The binder covered a surface of a TIGR01741 family protein made up of an exposed strand edge, two neighboring helices and their adjoining loops. The 63-residue minibinder paired its second strand with that edge and laid its first helix alongside.

Target sequence: MNTENLESIYQKVAMQLNSIIPEPWEKVMVYSEVDEYSDSTVFFYYPKNKQEPIYSLDIEDMEGIDEDETDRQLNLLDSIFRELWEEFKRNKQEPWTNLTFELYSTGKFDVEFDYTLLEEENNYNHYERLIIWKYKKLGVSPDKKRESDVKLIREYINTQK

Starting binder: SVEERLRAAFDYAREEAEALAAALARQGLIKTATVTSRDLGGGSFVVTESSEPTEETARKFQQ

Backbone model:
């Protein structure tokens, strides 16, 4: 493994997150899925002195935010996780299929590399996986008006018994 | 078999996470790291790296 590339990648993630988030923050929770053909990266950040996390895709709708620049910055973040995935792939191993990157404003971080196979035929789709991840990692339940999402979480909880 | 490939990936992933933690420490980015792994069953597993920053890294974040 080329550890110099990995060191650069982790620094890039931290710098990129700090560049995207438009206010003081305490914690960021990143969810990234990558495979040979596709990638998707989103995050939630916890503003300083606020309890509710803010979804990365909602940042562009905040007052004073340049929507096109924010989208460009989010795409750059996604490319960093693609680069990380490629580094794992380069070592001729099955790379992780998804990860959770937790970053604190102190510079402390936790990374969970998840190797669960994400087969759509017998498993959740991408949207469903995000809803489950929010529940598991953030403790955020779906909007009660989203009945299919509420049902999804109930079914998920039942599979965990 | 798929099971054999997944188990090899599991062992390798842990070793790679430990090597990464050591590299970050040599570069002064983190003081310590803890690498853990969990077999979730059904061919699924996770490897977790928890890292504590150096004082220099922490200053950069606080600016």

All structures here were predicted, and the binding outcomes were computed from them rather than measured. Each design was made from the working design, meaning the best one so far. Residues belong to the binder unless marked as the target's.

## Design 1: Q27M

Gln27, late in the first helix, rested against target Glu7. Under Q27M, interaction with the target was predicted to be disfavored. No reliable pose emerged, so a preference for a polar group here could only be inferred.

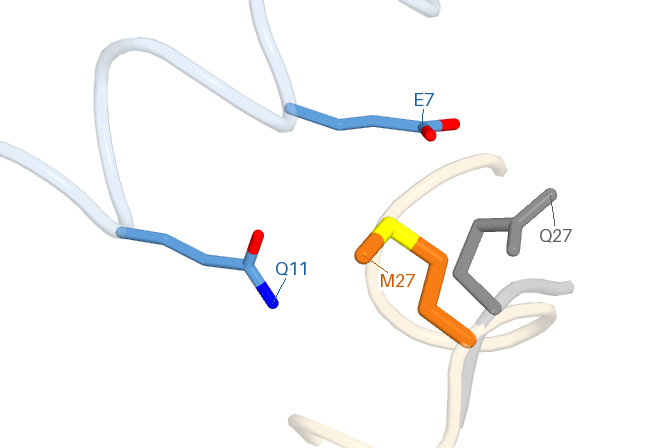
Q27M near target Glu7 and Gln11, with the old side chain gray, the new one orange and target residues blue. Only one of the repeated predictions is pictured each time, with dashes for its possible hydrogen bonds; the text goes by what most predictions agree on, which may be fewer bonds.

## Design 2: A23M

Ala23, a helical turn earlier, touched target Thr3. Where A23M was made, predicted affinity slipped. The complex could not be modelled with confidence, leaving the cause unclear.

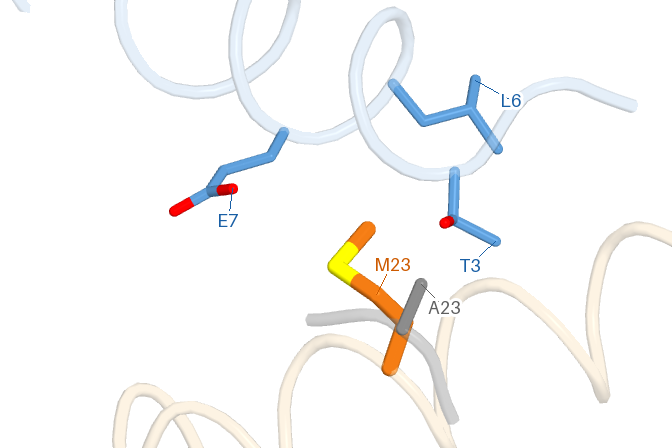
A23M near target Thr3, Leu6 and Glu7.

## Design 3: A23E

A23E replaced the same alanine beside target Thr3, and its computed effect on binding was neutral. Glu23 sat near the like charge of target Glu7, and Gln27 and Leu29 lost contacts. New hydrogen bonds from Ala9 and Tyr12 to target Gln93 and Asn91 may have compensated. The mutation was not kept.

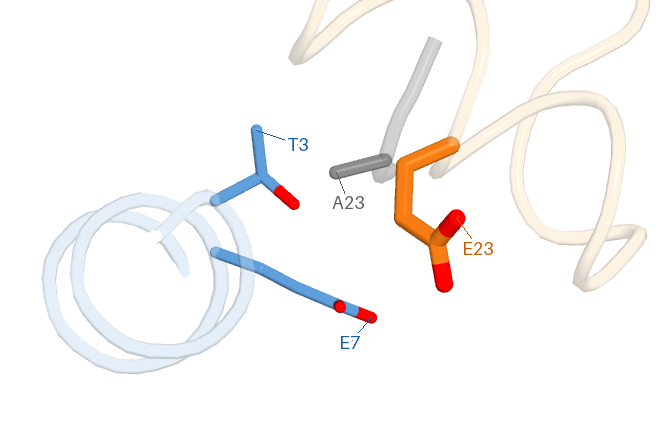
A23E beside target Thr3 and Glu7.

## Design 4: L6I

Leu6, early in the first helix, lay against target Leu117. With L6I in place, the binder appeared to match the working design in predicted binding. Ile6 made no lasting contact, suggesting that the original one mattered little. The starting sequence remained the working design.

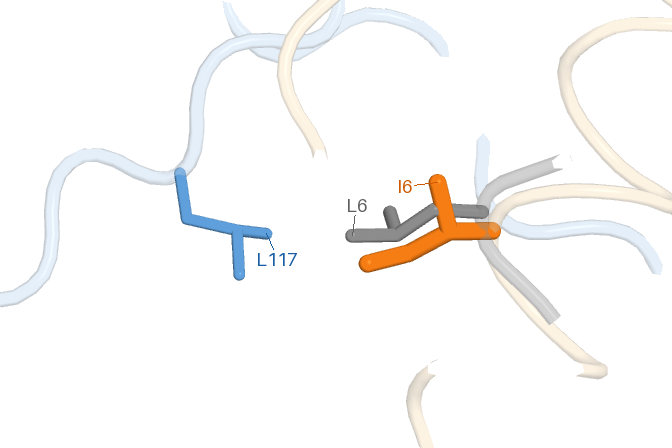
L6I beside target Leu117.

## Design 5: T48F+E49I+S51F

In the second strand, Thr48 grazed target Val111 and Glu112. Glu49 and Ser51 formed backbone hydrogen bonds with target Val111 and Phe109, respectively, and Ser51 also leaned on its partner. Under the triple mutation, interaction was predicted to be favored, and this became the working design.

The backbone bonds persisted, while Phe48 lay across target Asp110 and Glu112, Ile49 reached target Phe113, and Phe51 rested on target Phe109. Added nonpolar burial probably outweighed the loss of salt bridges from Arg5 and Arg38, although no single mutation could be credited.

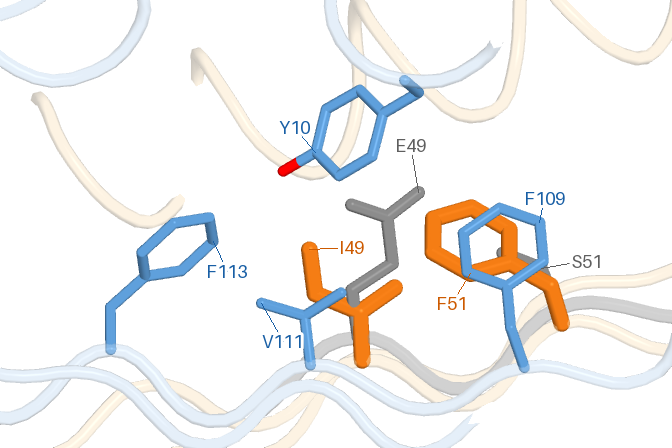
S51F and E49I among target Tyr10, Phe109, Val111 and Phe113.

## Design 6: F48T+E52D

Phe48 covered target Asp110 and Glu112, and Glu52, along the same strand, met target Lys108. Where F48T+E52D was made, modelled affinity fell. Both shorter side chains only brushed the target, and Ser50 lost its hydrogen bond to target Lys108. Reduced reach at either position could have been responsible.

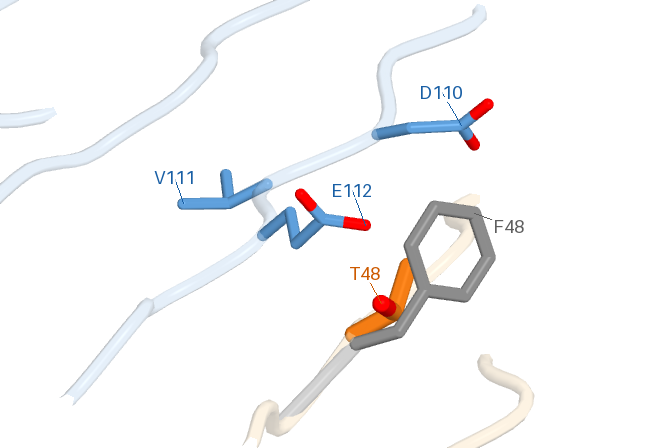
F48T beside target Asp110, Val111 and Glu112.

## Design 7: E15R+F48T+F61Y

Glu15 in the first helix had no steady partner, Phe48 covered target Asp110 and Glu112, and Phe61 in the second helix met target Ser105 and Gly107. The computed effect of E15R+F48T+F61Y on binding was strongly unfavorable. No dependable pose was available to help divide the blame.

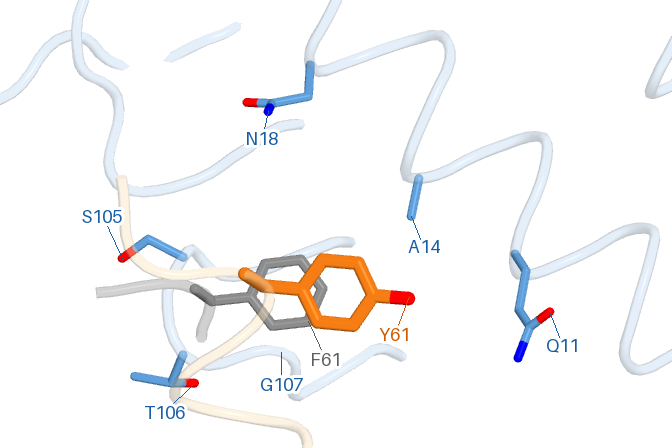
F61Y near target Ala14, Ser105, Thr106 and Gly107.

## Design 8: Y12E+R26M+F48V

In the first helix, Tyr12 hydrogen-bonded to target Asn91 and touched target Gln93, while Arg26 skimmed target Thr3 and Glu7. Phe48 spanned target Asp110 and Glu112. With Y12E+R26M+F48V in place, the binder was predicted to underperform the working design. Glu12 and Met26 found no stable partners, and Val48 reached only target Glu112. Losing two aromatic rings was a plausible cause.

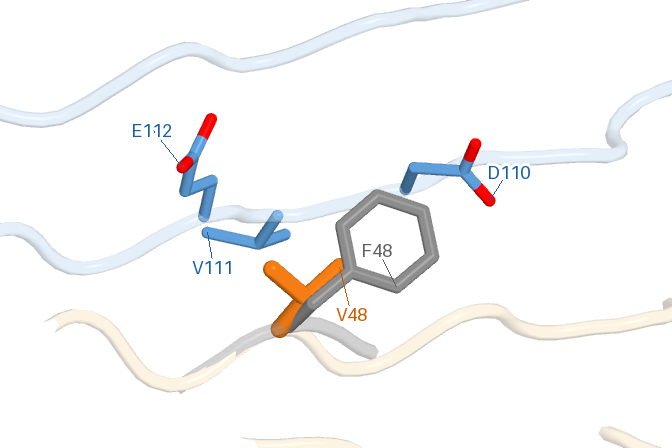
F48V beside target Asp110, Val111 and Glu112.

## Design 9: P53D+A58Q

Pro53, late in the second strand, sat against target Gly107 and Lys108, and Ala58 in the second helix grazed target Thr106. Under P53D+A58Q, interaction was predicted to be strongly disfavored. The binder could not be placed reliably. Proline's rigidity may have mattered, or glutamine may have crowded the target loop.

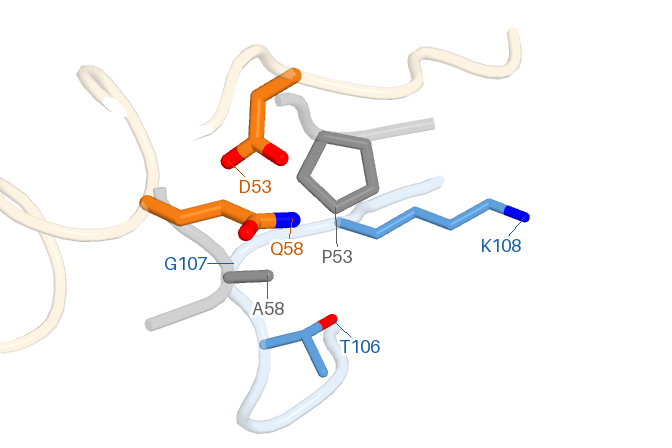
P53D and A58Q near target Thr106, Gly107 and Lys108.

## Design 10: A8R+S44G+F61L

Ala8 in the first helix had no regular contact, Ser44 in the second strand touched target Thr116, and Phe61 met target Ser105 and Gly107. Where all three were mutated, predicted affinity slipped. Arg8 found no partner, Gly44 scarcely reached target Thr116, and Leu61 contacted target Ala14 and Gly107. Either smaller side chain might have weakened the packing.

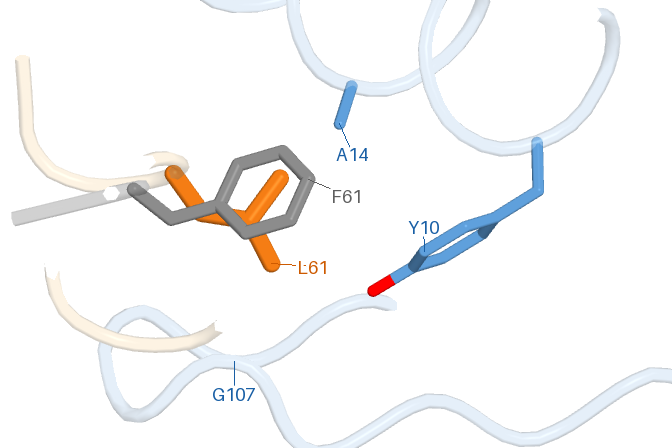
F61L near target Tyr10, Ala14 and Gly107, with the old binder laid onto the new pose.

## Design 11: F61Y

F61Y alone added a hydroxyl to the ring beside target Ser105 and Gly107. Its computed effect on binding was strongly unfavorable. Tyr61 still touched target Thr106 and Gly107, and Arg5 regained its salt bridge, so the contacts did not explain the drop. The hydroxyl may have been costly to bury, and this mutation could have sufficed to account for design 7.

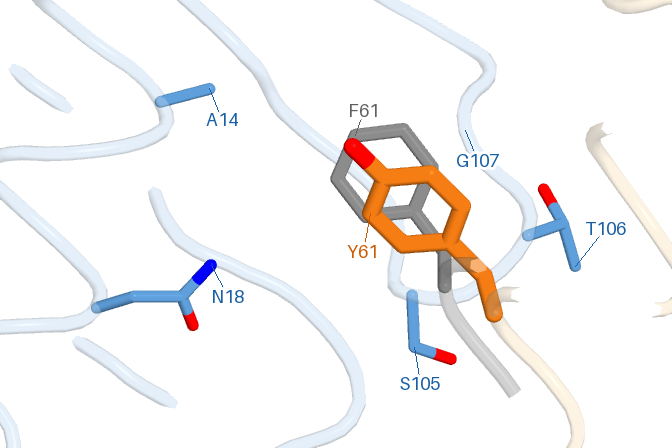
F61Y among target Ala14, Asn18, Ser105, Thr106 and Gly107.

## Design 12: D11E

Asp11 in the first helix had no consistent target contact. With D11E in place, the binder was predicted to match the working design, which was retained. Glu11 was equally unengaged, so its extra length presumably changed little.

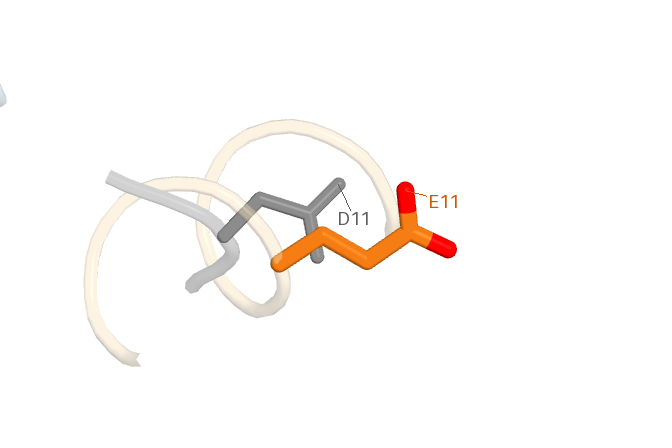
D11E, with no target residue close enough to be drawn.

## Design 13: A8R+S44G

Ala8 lacked a partner, and Ser44 lay against target Thr116. Under A8R+S44G, predicted interaction was essentially unaffected, and the pair was not kept. Arg8 remained free, and Gly44 only brushed target Tyr115 and Thr116. The comparison pointed to F61L as the liability in design 10.

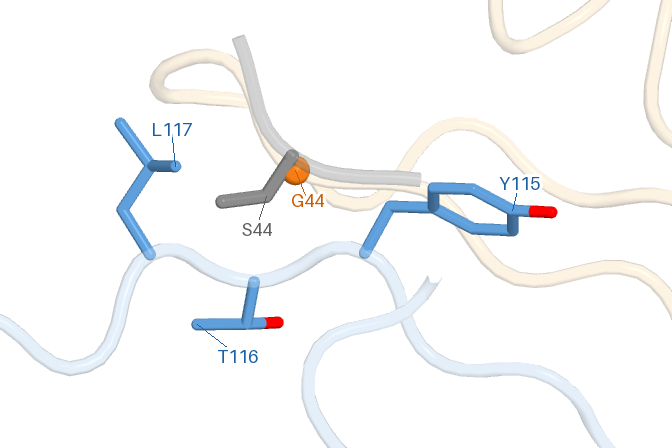
S44G near target Tyr115, Thr116 and Leu117.

## Design 14: S44G+F48T+F61L

Ser44 touched target Thr116, Phe48 covered target Asp110 and Glu112, and Phe61 met target Ser105 and Gly107. Where S44G+F48T+F61L was made, predicted affinity fell steeply. No trustworthy pose resulted. Because S44G had been tolerated, removing both phenylalanines was the likelier cause.

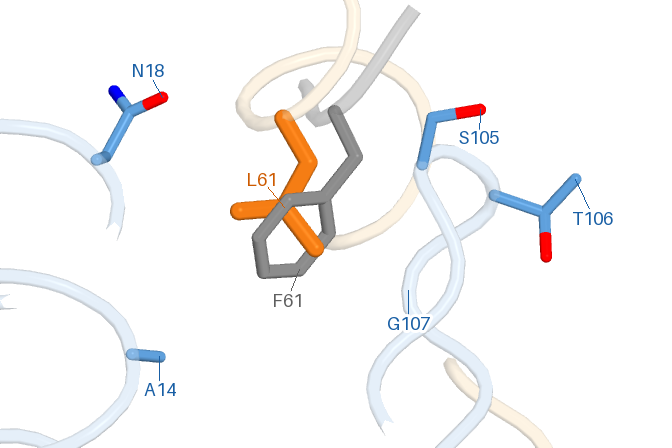
F61L near target Ala14, Asn18, Ser105 and Gly107.

## Design 15: E16I+K31H

Glu16 in the first helix touched target Met1, whereas Lys31 in the first strand had no steady partner. The computed effect of E16I+K31H on binding was strongly favorable, and both mutations entered the working design.

Ile16 nestled against target Leu6 and Phe88, and His31 hydrogen-bonded to the backbone of target Gly107. Tyr12 also reached target Phe88, and Arg5 recovered its salt bridge with target Glu94. Replacing a charge beside a hydrophobic patch and adding a hydrogen bond could both have helped, but their shares were not separated.

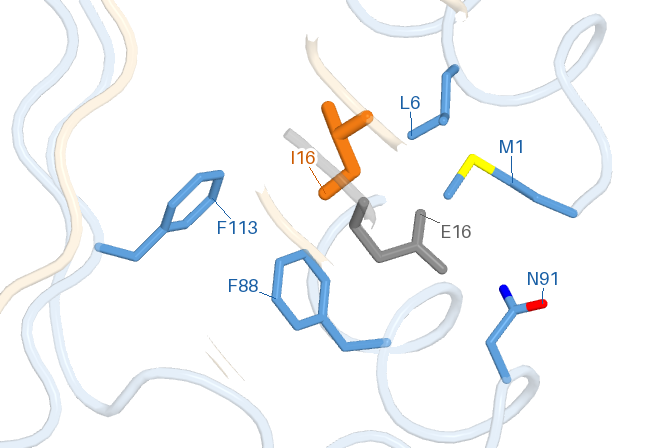
E16I among target Met1, Leu6, Phe88 and Phe113.

## Design 16: L20Y+R38N

Leu20 in the first helix fitted against target Tyr10 and Phe109, and Arg38 in the first strand grazed target Glu112. With L20Y+R38N in place, the binder was predicted to fall far short of the working design. Tyr20 hydrogen-bonded to the backbone of target Leu6 and Tyr10 but gave up the packing against both rings. Asn38 made no lasting contact, and Glu52 lost a salt bridge to target Lys108. A poor fit for the larger, more polar tyrosine seemed likely, though it was not tested alone.

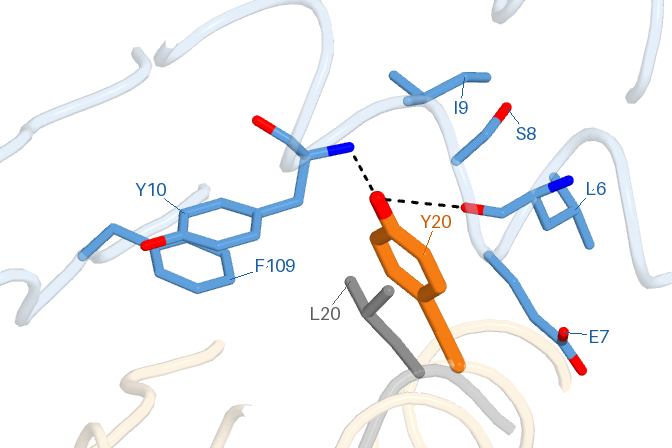
L20Y among target Leu6, Glu7, Tyr10 and Phe109.

## Design 17: E15R

Glu15 by now rested against target Met1. Under E15R, interaction was predicted to be favored, and the mutation joined the working design. Arg15 touched the same residue, so the contacts offered no explanation, although a positive charge may have suited this acidic target. The poor result of design 7 had therefore said little about E15R itself.

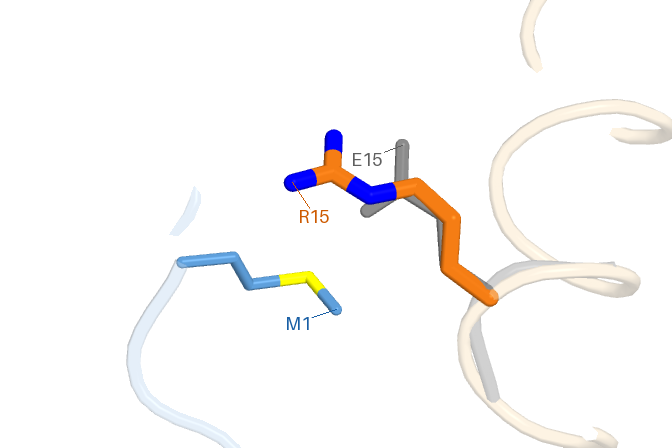
E15R beside target Met1.

## Design 18: L20K+I49F+S50Y

Leu20 contacted target Glu7, Tyr10 and Phe109. Ile49 paired with target Val111 and touched target Phe113, while Ser50 hydrogen-bonded to target Lys108 and Asp110. Where L20K+I49F+S50Y was made, modelled affinity dropped sharply. No reliable complex emerged. A charge in a nonpolar site or crowding along the strand could each have contributed.

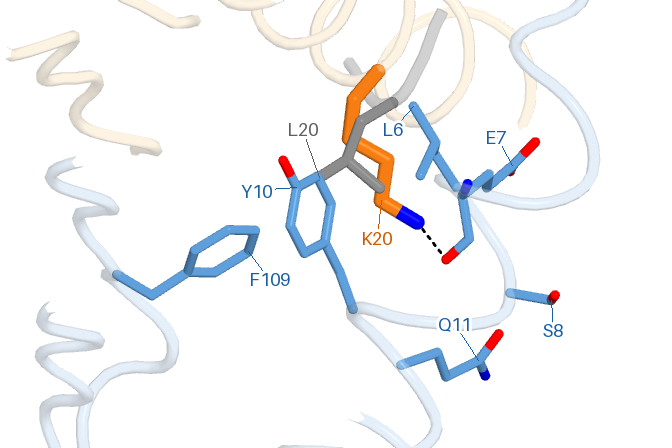
L20K near target Leu6, Glu7, Tyr10 and Phe109.

## Design 19: Y12M+A23R+V47N

Tyr12 contacted target Met1, Phe88, Asn91 and Gln93, Ala23 touched target Glu7, and Val47 in the second strand paired with target Phe113. The computed effect of Y12M+A23R+V47N on binding was strongly unfavorable. Met12 retained only target Gln93, and Ile16 lost target Phe88. Arg23 gained a salt bridge to target Glu7, and Asn47 kept the backbone bond. The lost helix packing, or a polar amide against target Phe113, probably outweighed the new charge pair.

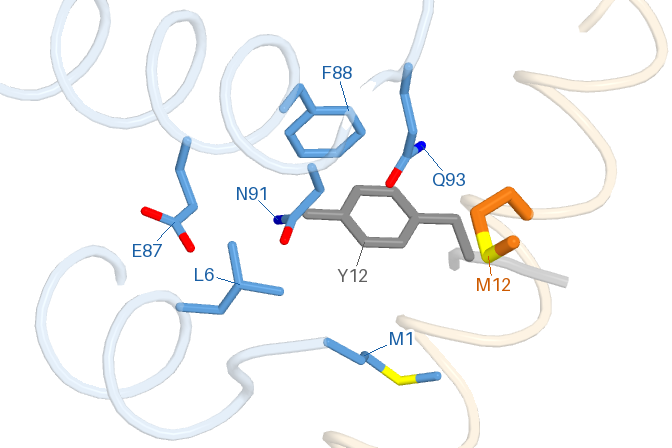
Y12M among target Met1, Phe88, Asn91 and Gln93.

## The final design

Design 17 was the best overall, carrying E15R+E16I+K31H+T48F+E49I+S51F. Its predicted binding was far better than that of the starting binder, and its interface was modelled with confidence.

Final binder: SVEERLRAAFDYARRIAEALAAALARQGLIHTATVTSRDLGGGSFVVFISFEPTEETARKFQQ

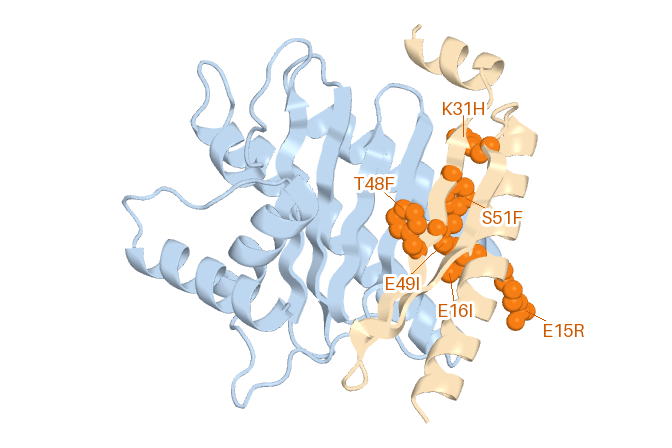
The final complex, with the target pale blue, the binder pale orange and side chains that differ from the start as orange spheres.

The predictions favored a strand that paired through positions 45, 47, 49 and 51 with target Tyr115, Phe113, Val111 and Phe109. It fared best carrying nonpolar Phe48, Ile49 and Phe51 as a group, with small, polar Ser50 bonding to target Lys108 and Asp110. On the first helix, they favored aromatic Tyr12 near target Asn91, arginine over glutamate at 15, and aliphatic side chains at 16 and 20 against target Phe88, Tyr10 and Phe109. Ile16 shared its credit with His31, which bonded to the target backbone. At 61, phenylalanine was preferred to both tyrosine and leucine.

The clearest changes to avoid were those two replacements of Phe61 and methionine at 23 or 27. Replacing Tyr12, Leu20, Phe48 or Pro53 also accompanied weaker predicted binding, but was only tested alongside other mutations. Positions 6, 8, 11 and 44 tolerated the changes tried and offered no predicted gain.